The target is a bacterial polymerase beta nucleotidyltransferase domain-containing protein.

Target sequence: MKKHINPQEKIEQITTYLKQFHPQKIILFGSRAKGYATKHSDIDIAIDLPLDFRSQRKLKEEIEKLSGLLSVDILFMHEIDDRMQQQILKEGKILYEKE

Starting nanobody, numbered sequentially along its chain: QVQLVESGGGPVEAGGSLRLSCAASGRTLDDYLVAWFRQAPGKEREFLSVLPWSIDHTSIADSVKGRFTMSRDPAKITVYLQMNGLKPEDTAVYYCAAGNKFNPLLPESPDGYDDWGQGTQVTVSS

Co-folded model of the target and the binder:
């Protein structure tokens, strides 16, 4: 049976998965945050969670399993420069923020 | 079901330390996160820390950051809560809990956890 792509459901599933690590923030950015995405556009997520490289690779592998047909890019906030961080915080939509 | 058994509580003087243990059995933990909560008299259960078993990454609530650390021993299928610099305000029953990693109420809401230990009492005297 052919599976329908539902980006909002995938964003919610990915967010729920990432919350287990109790990150400071999970932020949707890129075209989906700006409101001009198509159903096939990438899901661009920035996460404020300092992980070592091996843990980052493992996390990205799990996200690939969850995303199905949609491509998901994960950026770690501690690995990008301050200008890019500020742009993501200004333009992105917060999916989760630690209390 | 995951069976959880806490131990290591007891009386302790202010400024002292305790290490709590929570032994898990019954199922593999690969799809679970394990958390510590506490409940002081007359208060709701307070989230303290969480460890997603599959990645072994720990997170600590800001209220106890710098004093409490969480760890695990995968060979014994056990998580620990090391508590340093204890204060009378830390007096509570301490619980470990396990929940499925895809539950949207996790990690902070007690309602997201399916399995709980019996609790262990920590009493900090001044």
């Amino acid at each position: 049976m052919k599976k329908h792509i539902n980006p909002q459901e995938k964003i919610e599933q990915i967010t729920t998965y990432l919350k287990q690590f109790h990150p400071q923030k999970i932020i949707l950015f890129g075209s989906r945050a700006k409101g001009y995405a198509t159903k096939h556009s990438d899901i661009d997520i920035a996460i404020d969670l300092p992980l070592d490289f091996r843990s980052q690779r493992k996390l990205k592998e799990e996200i690939e399993k969850l995303s199905g047909l949609l491509s998901v890019d994960i950026l770690f906030m501690h690995e990008i420069d301050d200008r890019m961080q500020q742009q993501i915080l200004k333009e992105g939509k917060i999916l989760y923020e630690k209390e | 079901q995951v069976q959880l058994v806490e131990s290591g509580g007891g009386p302790v003087e202010a400024g002292g330390s305790l290490r709590l243990s929570c032994a898990a059995s019954g199922r593999t933990l690969d799809d679970y996160l394990v958390a510590w909560f506490r409940q002081a008299p007359g208060k709701e259960r307070e989230f303290l820390s969480v460890l997603p078993w599959s990645i072994d990454h720990t997170s600590i609530a800001d209220s106890v950051k710098g004093r409490f650390t969480m760890s695990r021993d995968p060979a014994k299928i056990t998580v620990y809560l090391q508590m340093n610099g204890l204060k009378p305000e830390d007096t509570a029953v301490y619980y470990c809990a396990a929940g499925n990693k895809f539950n949207p109420l996790l990690p902070e809401s007690p309602d997201g956890y399916d399995d709980w230990g019996q609790g262990t009492q920590v009493t900090v005297s001044s």

Nothing here was measured: every structure and outcome comes from computational prediction.

What happens when the binder takes P52L, F102L and N103Y? Pro52 in CDR2 rests against the target's Gln20 and Phe21. In CDR3, Phe102 meets target Tyr17 and Leu66, and Asn103 grazes Thr16. The variant is a large predicted loss, so the starting design stays. It has no reliable placement on the target, and no single mutation can be blamed.

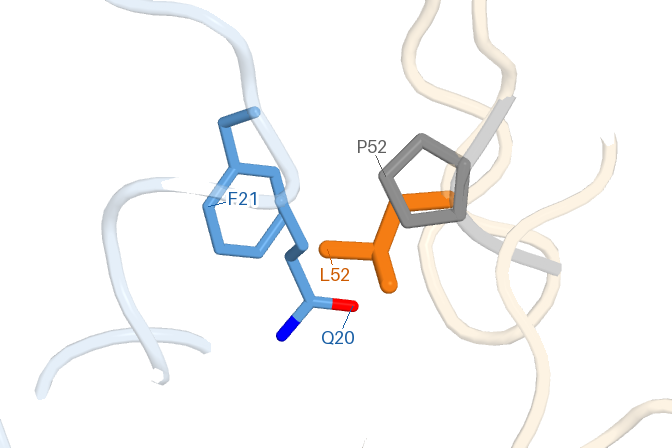
P52L laid onto the earlier pose, with the old side chain gray, the new one orange, and target Gln20 and Phe21 blue. Here and below, any dashes link polar atoms that lie close in one sampled model; some don't hold up in repeat predictions, and the text doesn't count them.

How do H57Y, K101P and P104G fare? The binder's His57 in CDR2 lies against target Phe21, Leu49 and Leu51. In CDR3, Lys101 touches target Gln20, while Pro104 touches Thr16 and makes a backbone hydrogen bond to Lys19. Predicted affinity falls sharply, and the binding geometry becomes uncertain. Adding one proline and replacing another with flexible glycine may reshape CDR3.

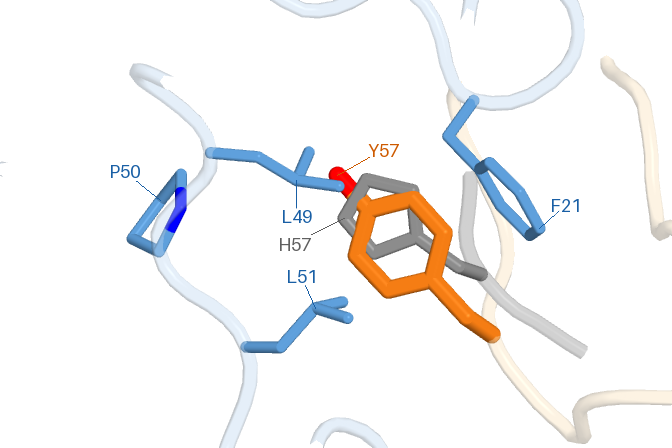
H57Y with target Phe21, Leu49, Pro50 and Leu51.

What about L33M, S54F and I55L? Leu33 in CDR1 contacts target Gln20. In CDR2, Ser54 makes a backbone hydrogen bond to target Lys58, and Ile55 sits against Phe21, Ser55 and Lys58. This variant is inferior by the score. Its contacts cannot be trusted, though a bulky ring beside a differently branched side chain might disturb the fit of CDR2.

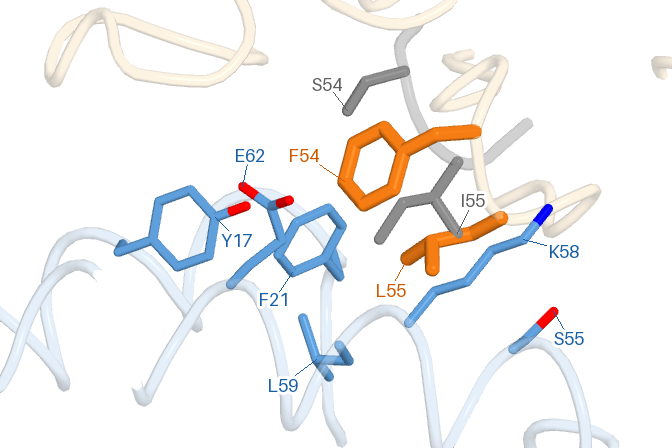
I55L and S54F with target Tyr17, Phe21, Ser55, Lys58, Leu59 and Glu62.

What does P52I do alone? It replaces the CDR2 proline that lies against target Gln20 and Phe21. The result is a large predicted loss, with no dependable pose. Proline restricts the backbone, so in this sequence it may help hold the loop in shape.

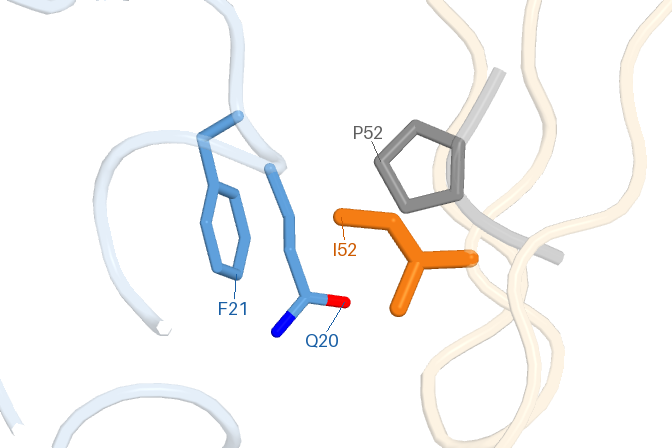
P52I beside target Gln20 and Phe21.

How does the binder respond to G112A? Gly112 in CDR3 has no lasting contact with the target. Predicted affinity falls steeply, and the variant cannot be placed with confidence. Contacts do not explain this; perhaps the loop needs a bend or a tight space that suits glycine.

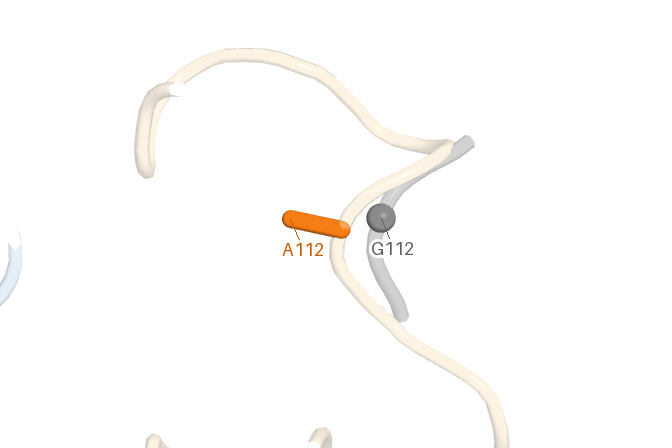
G112A laid onto the earlier pose, with no target residue near enough to draw.

What comes of S59N, N103T and P104N? Ser59 in CDR2 touches and hydrogen-bonds to target His22. In CDR3, Asn103 brushes target Thr16, and Pro104 meets Thr16 and Lys19. The variant is far inferior by the score, and its pose is unresolved. The longer asparagine may miss the bond to His22, although either CDR3 mutation could also be responsible.

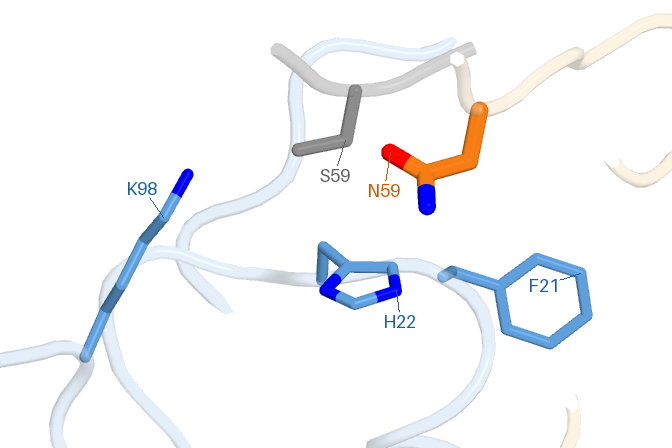
S59N with target Phe21, His22 and Lys98.

What if L33Q, S59T and P107W are combined? The binder's Leu33 touches target Gln20, Ser59 bonds to His22, and Pro107 in CDR3 rests on Lys19 and His22. A large predicted loss follows, without a trustworthy complex. Two enlarged side chains near target His22 could crowd it.

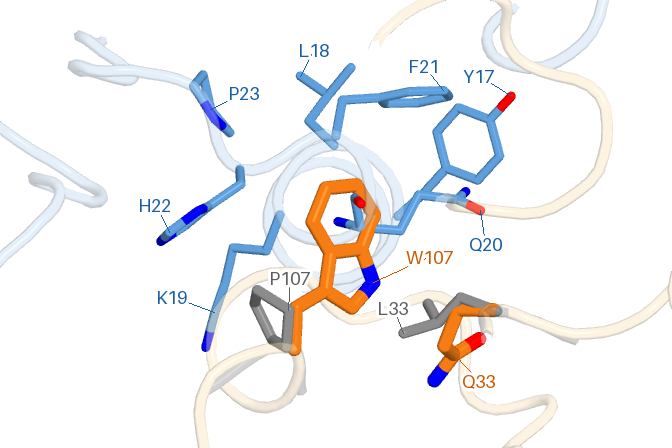
P107W and L33Q laid onto the earlier pose, with the target stretch from Tyr17 to Pro23.

How do P52I, I55Q and H57G work together? All three original CDR2 residues touch target Phe21, and between them they also reach Gln20, Leu49, Leu51, Ser55 and Lys58. Predicted affinity falls a long way, leaving the start as the best design so far. No convincing pose emerges, but a polar glutamine and a bare glycine would probably offer Phe21 less nonpolar cover.

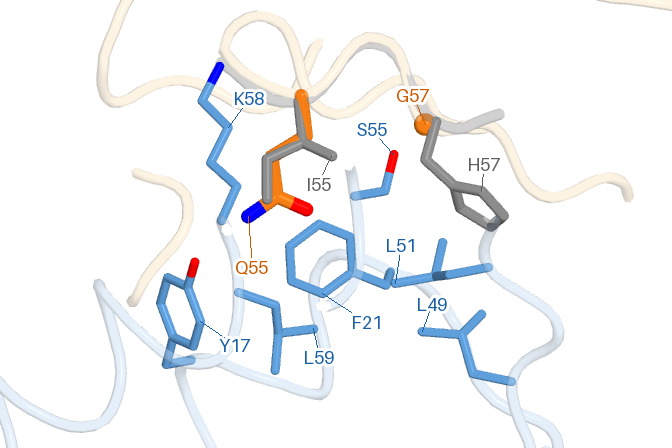
I55Q and H57G laid onto the earlier pose, with target residues including Phe21, Leu49, Leu51 and Lys58.

What about P52I with I55F and P107S? The binder's Pro52 and Ile55 share target Phe21, with Pro52 also on Gln20 and Ile55 on Ser55 and Lys58. Its Pro107 lies against target Lys19 and His22. This variant is superior by the score, and all three mutations are carried forward.

Ile52 keeps the proline's partners, while Phe55 keeps the isoleucine's and adds target Leu59 and Glu62. Ser107 only skims Gln20 and His22. The binder's framework Phe47 leaves target His22, and its His57 leaves Leu49 and Leu51. The larger ring plausibly covers more of the target's helical surface, though its contribution is not isolated. Since P52I alone is a large predicted loss, its effect appears to depend on the accompanying mutations.

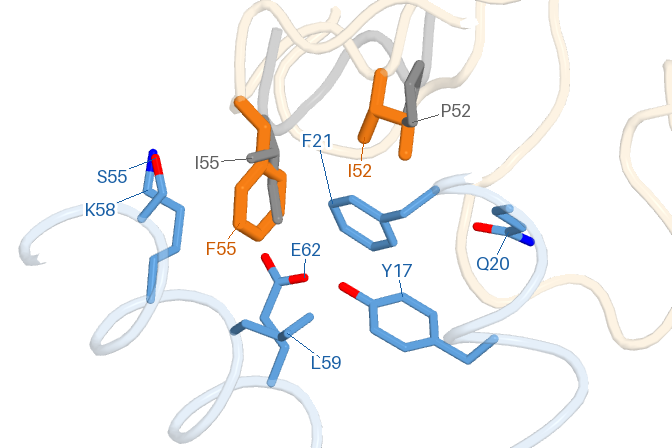
I55F and P52I with target Tyr17, Gln20, Phe21, Ser55, Lys58, Leu59 and Glu62.

What does H57I change? The binder's His57 now touches target Phe21 and hydrogen-bonds to its backbone. Predicted affinity falls, so histidine stays. Ile57 still touches Phe21, but its side chain cannot form that bond, which is the likely cost. The binder's Glu108 also loses its hydrogen bond to target His22, and a like-charge pairing of framework Lys65 with target Lys98 disappears.

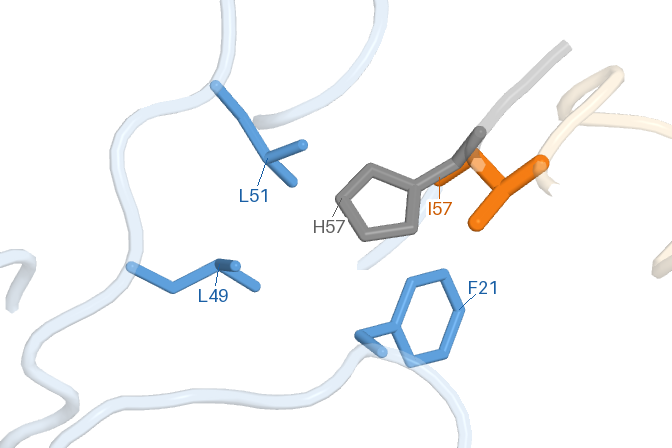
H57I with target Phe21, Leu49 and Leu51.

And G99K? Gly99 in CDR3 makes no consistent contact with the target. The mutation is a predicted gain and joins the best design so far. Lys99 hydrogen-bonds to target Gln20, suggesting that its long side chain reaches a polar partner that glycine cannot.

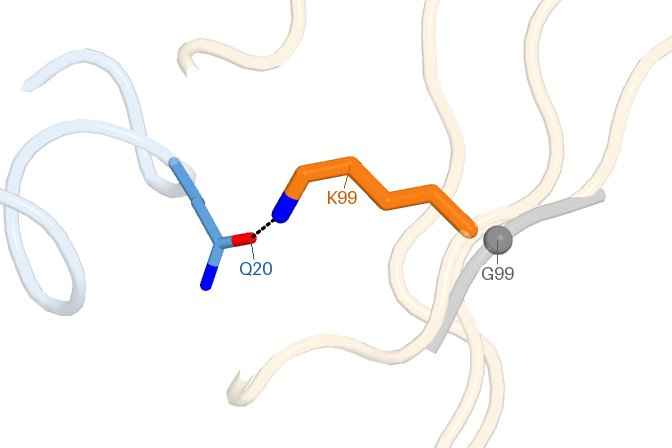
G99K beside target Gln20.

What follows from S54R, F55Y and P104V? The binder's Ser54 has its backbone bond to target Lys58, Phe55 lies on Phe21, Ser55, Lys58, Leu59 and Glu62, and Pro104 now only grazes Thr16. The variant is far inferior by the score and has no reliable pose. Arginine might repel target Lys58, or the tyrosine hydroxyl might fit poorly where the plain ring sits.

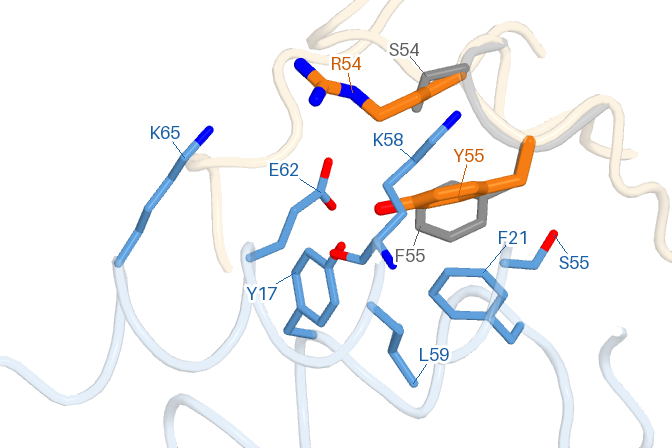
F55Y and S54R laid onto the earlier pose, with target residues including Phe21, Lys58, Leu59 and Glu62.

How does F55Q fare by itself? It replaces the CDR2 ring that spans target Phe21 and the helix from Ser55 to Glu62. Predicted affinity falls sharply, and the binder's placement becomes uncertain. This points to a need for nonpolar bulk here, which flexible, polar glutamine does not supply.

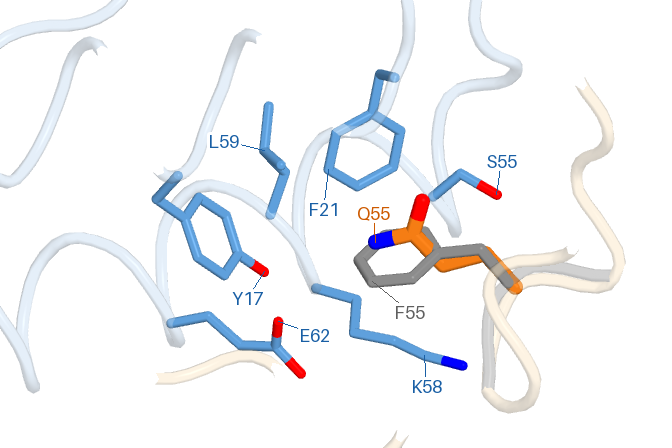
F55Q laid onto the earlier pose, with target Tyr17, Phe21, Ser55, Lys58, Leu59 and Glu62.

What happens with I52G, F55Y and F102T? The binder's Ile52 contacts target Gln20 and Phe21, Phe55 covers Phe21 and the adjacent helix, and Phe102 meets Tyr17, Glu62 and Leu66. The predicted loss is large, with no credible pose. Shrinking two nonpolar side chains probably removes packing. Tyrosine at 55 is again suspect, but again is not tested alone.

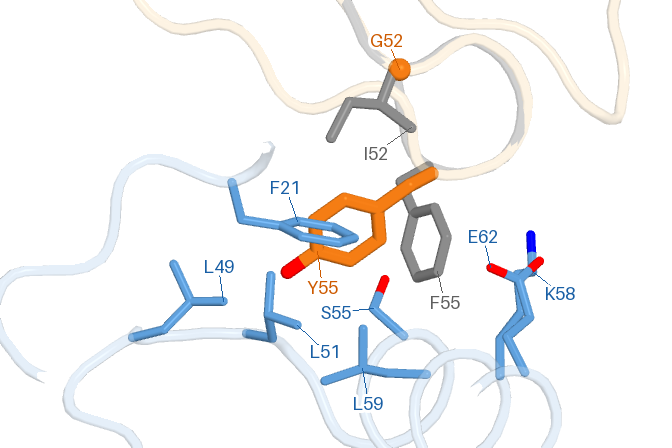
F55Y and I52G laid onto the earlier pose, with target residues including Phe21, Ser55, Leu59 and Glu62.

What do I52W, F102P and E108H do? The binder's Ile52 sits on target Gln20 and Phe21, and Phe102 on Tyr17, Glu62 and Leu66. Glu108 in CDR3 touches and hydrogen-bonds to target His22. By the score the variant is far inferior, and its contacts are too uncertain to read. An oversized tryptophan, a proline kink or a lost bond to His22 could each contribute.

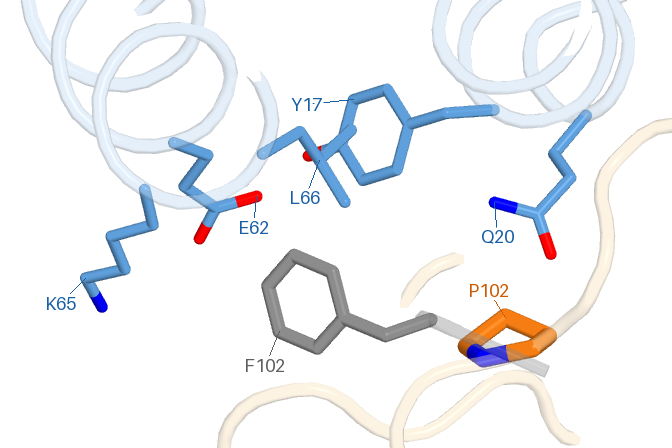
F102P laid onto the earlier pose, with target Tyr17, Gln20, Glu62, Lys65 and Leu66.

How about V50S, F102N and L105H? Val50 in CDR2 brushes target Gln20 and His22. In CDR3, Phe102 rests on target Tyr17, Glu62 and Leu66, and Leu105 grazes Thr16. Predicted affinity is about unchanged, and the mutations are not kept. Ser50 and His105 retain the faint contacts, while Asn102 only skims Tyr17. The ring at 102 may therefore be dispensable, unless the other mutations compensate.

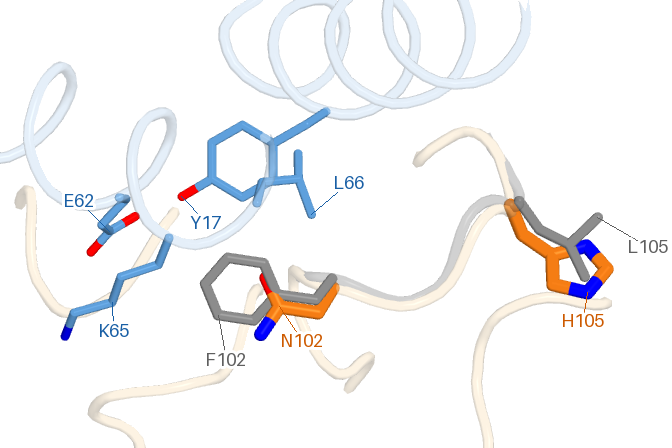
F102N and L105H with target Tyr17, Glu62, Lys65 and Leu66.

What is the effect of L33S, K99F and K101T? All three binder positions meet target Gln20: Leu33 by packing, Lys99 by a hydrogen bond and Lys101 by a backbone hydrogen bond. Lys101 also touches target Tyr17 and forms a salt bridge with Glu62. The variant is a large predicted loss.

Ser33 has no stable contact, Phe99 just brushes Gln20, and Thr101 grazes Tyr17 and Gln20. The binder's Phe55 also loses Glu62. Loosening the hold on both Gln20 and Glu62 likely explains the result, though each mutation's share is unknown.

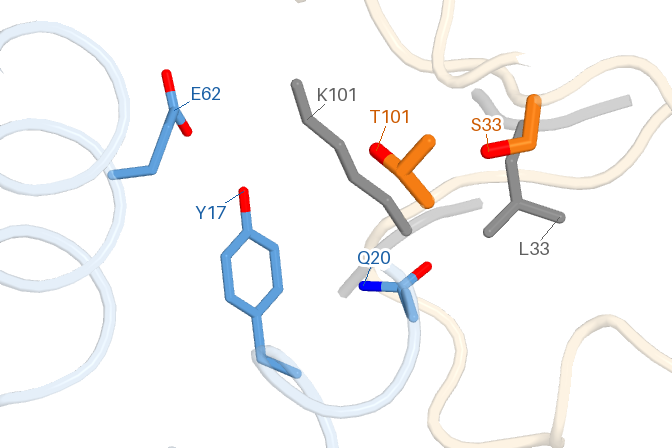
K101T and L33S with target Tyr17, Gln20 and Glu62.

What comes of N100H, N103S and P110E? None of these CDR3 residues holds a steady contact with the target beforehand. Predicted affinity rises, and all three mutations are kept. His100 lightly touches target Gln20, Ser103 grazes Thr16, and Glu110 still has no regular partner. The binder's Lys101 trades packing against target Tyr17 for packing against Glu62, and comes near the like-charged target Lys65. The faint new contacts explain little, so the benefit may come through loop shape.

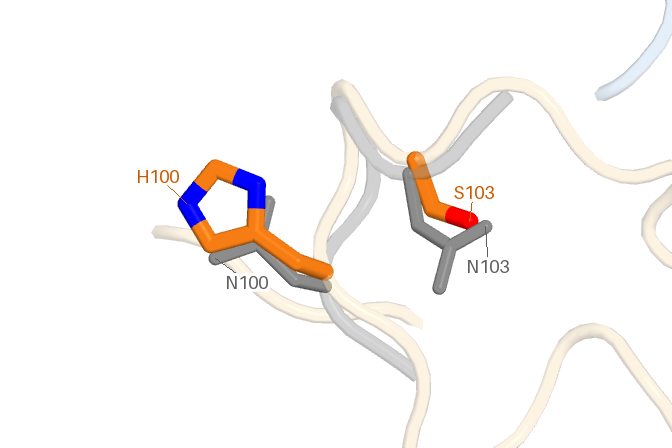
N103S and N100H, with no target residue near enough to draw.

Which design is best overall? It carries P52I, I55F, G99K, N100H, N103S, P107S and P110E. It is far superior to the start by the score, and its interface is predicted with confidence.

Final sequence: QVQLVESGGGPVEAGGSLRLSCAASGRTLDDYLVAWFRQAPGKEREFLSVLIWSFDHTSIADSVKGRFTMSRDPAKITVYLQMNGLKPEDTAVYYCAAKHKFSPLLSESEDGYDDWGQGTQVTVSS

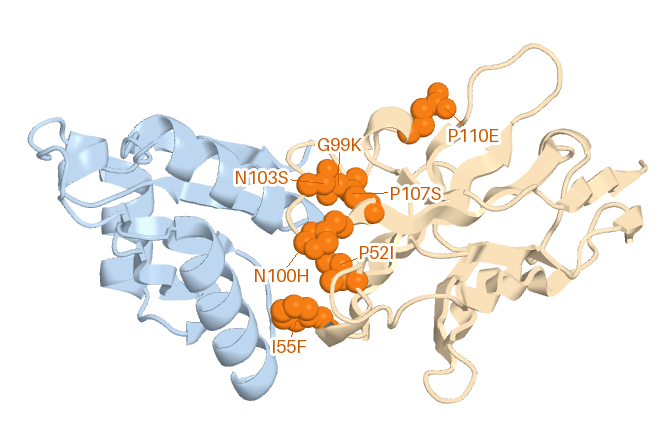
The final complex, with the target pale blue, the binder pale orange and the side chains that differ from the start as orange spheres.

What does this target want from a binder? The predictions favor nonpolar cover for target Phe21, with phenylalanine at binder position 55 reaching along the neighboring helix. Isoleucine at 52 is favored only alongside Phe55 and Ser107. Hydrogen bonds surround this core, from binder His57 to the backbone of Phe21, from the backbone of Ser54 to Lys58, and from Ser59 and Glu108 to His22. Target Gln20 is served by the binder's nonpolar Leu33 and long Lys99 and Lys101, the last also pairing with target Glu62. The binder's Phe102 packs broadly but appears more replaceable.

The predictions disfavor polar glutamine at binder position 55, isoleucine in place of the hydrogen-bonding His57, and even alanine at Gly112. Less certainly, because the mutations come in groups, they also disfavor tyrosine at 55, new prolines in CDR3, and stripping away the contacts around target Gln20.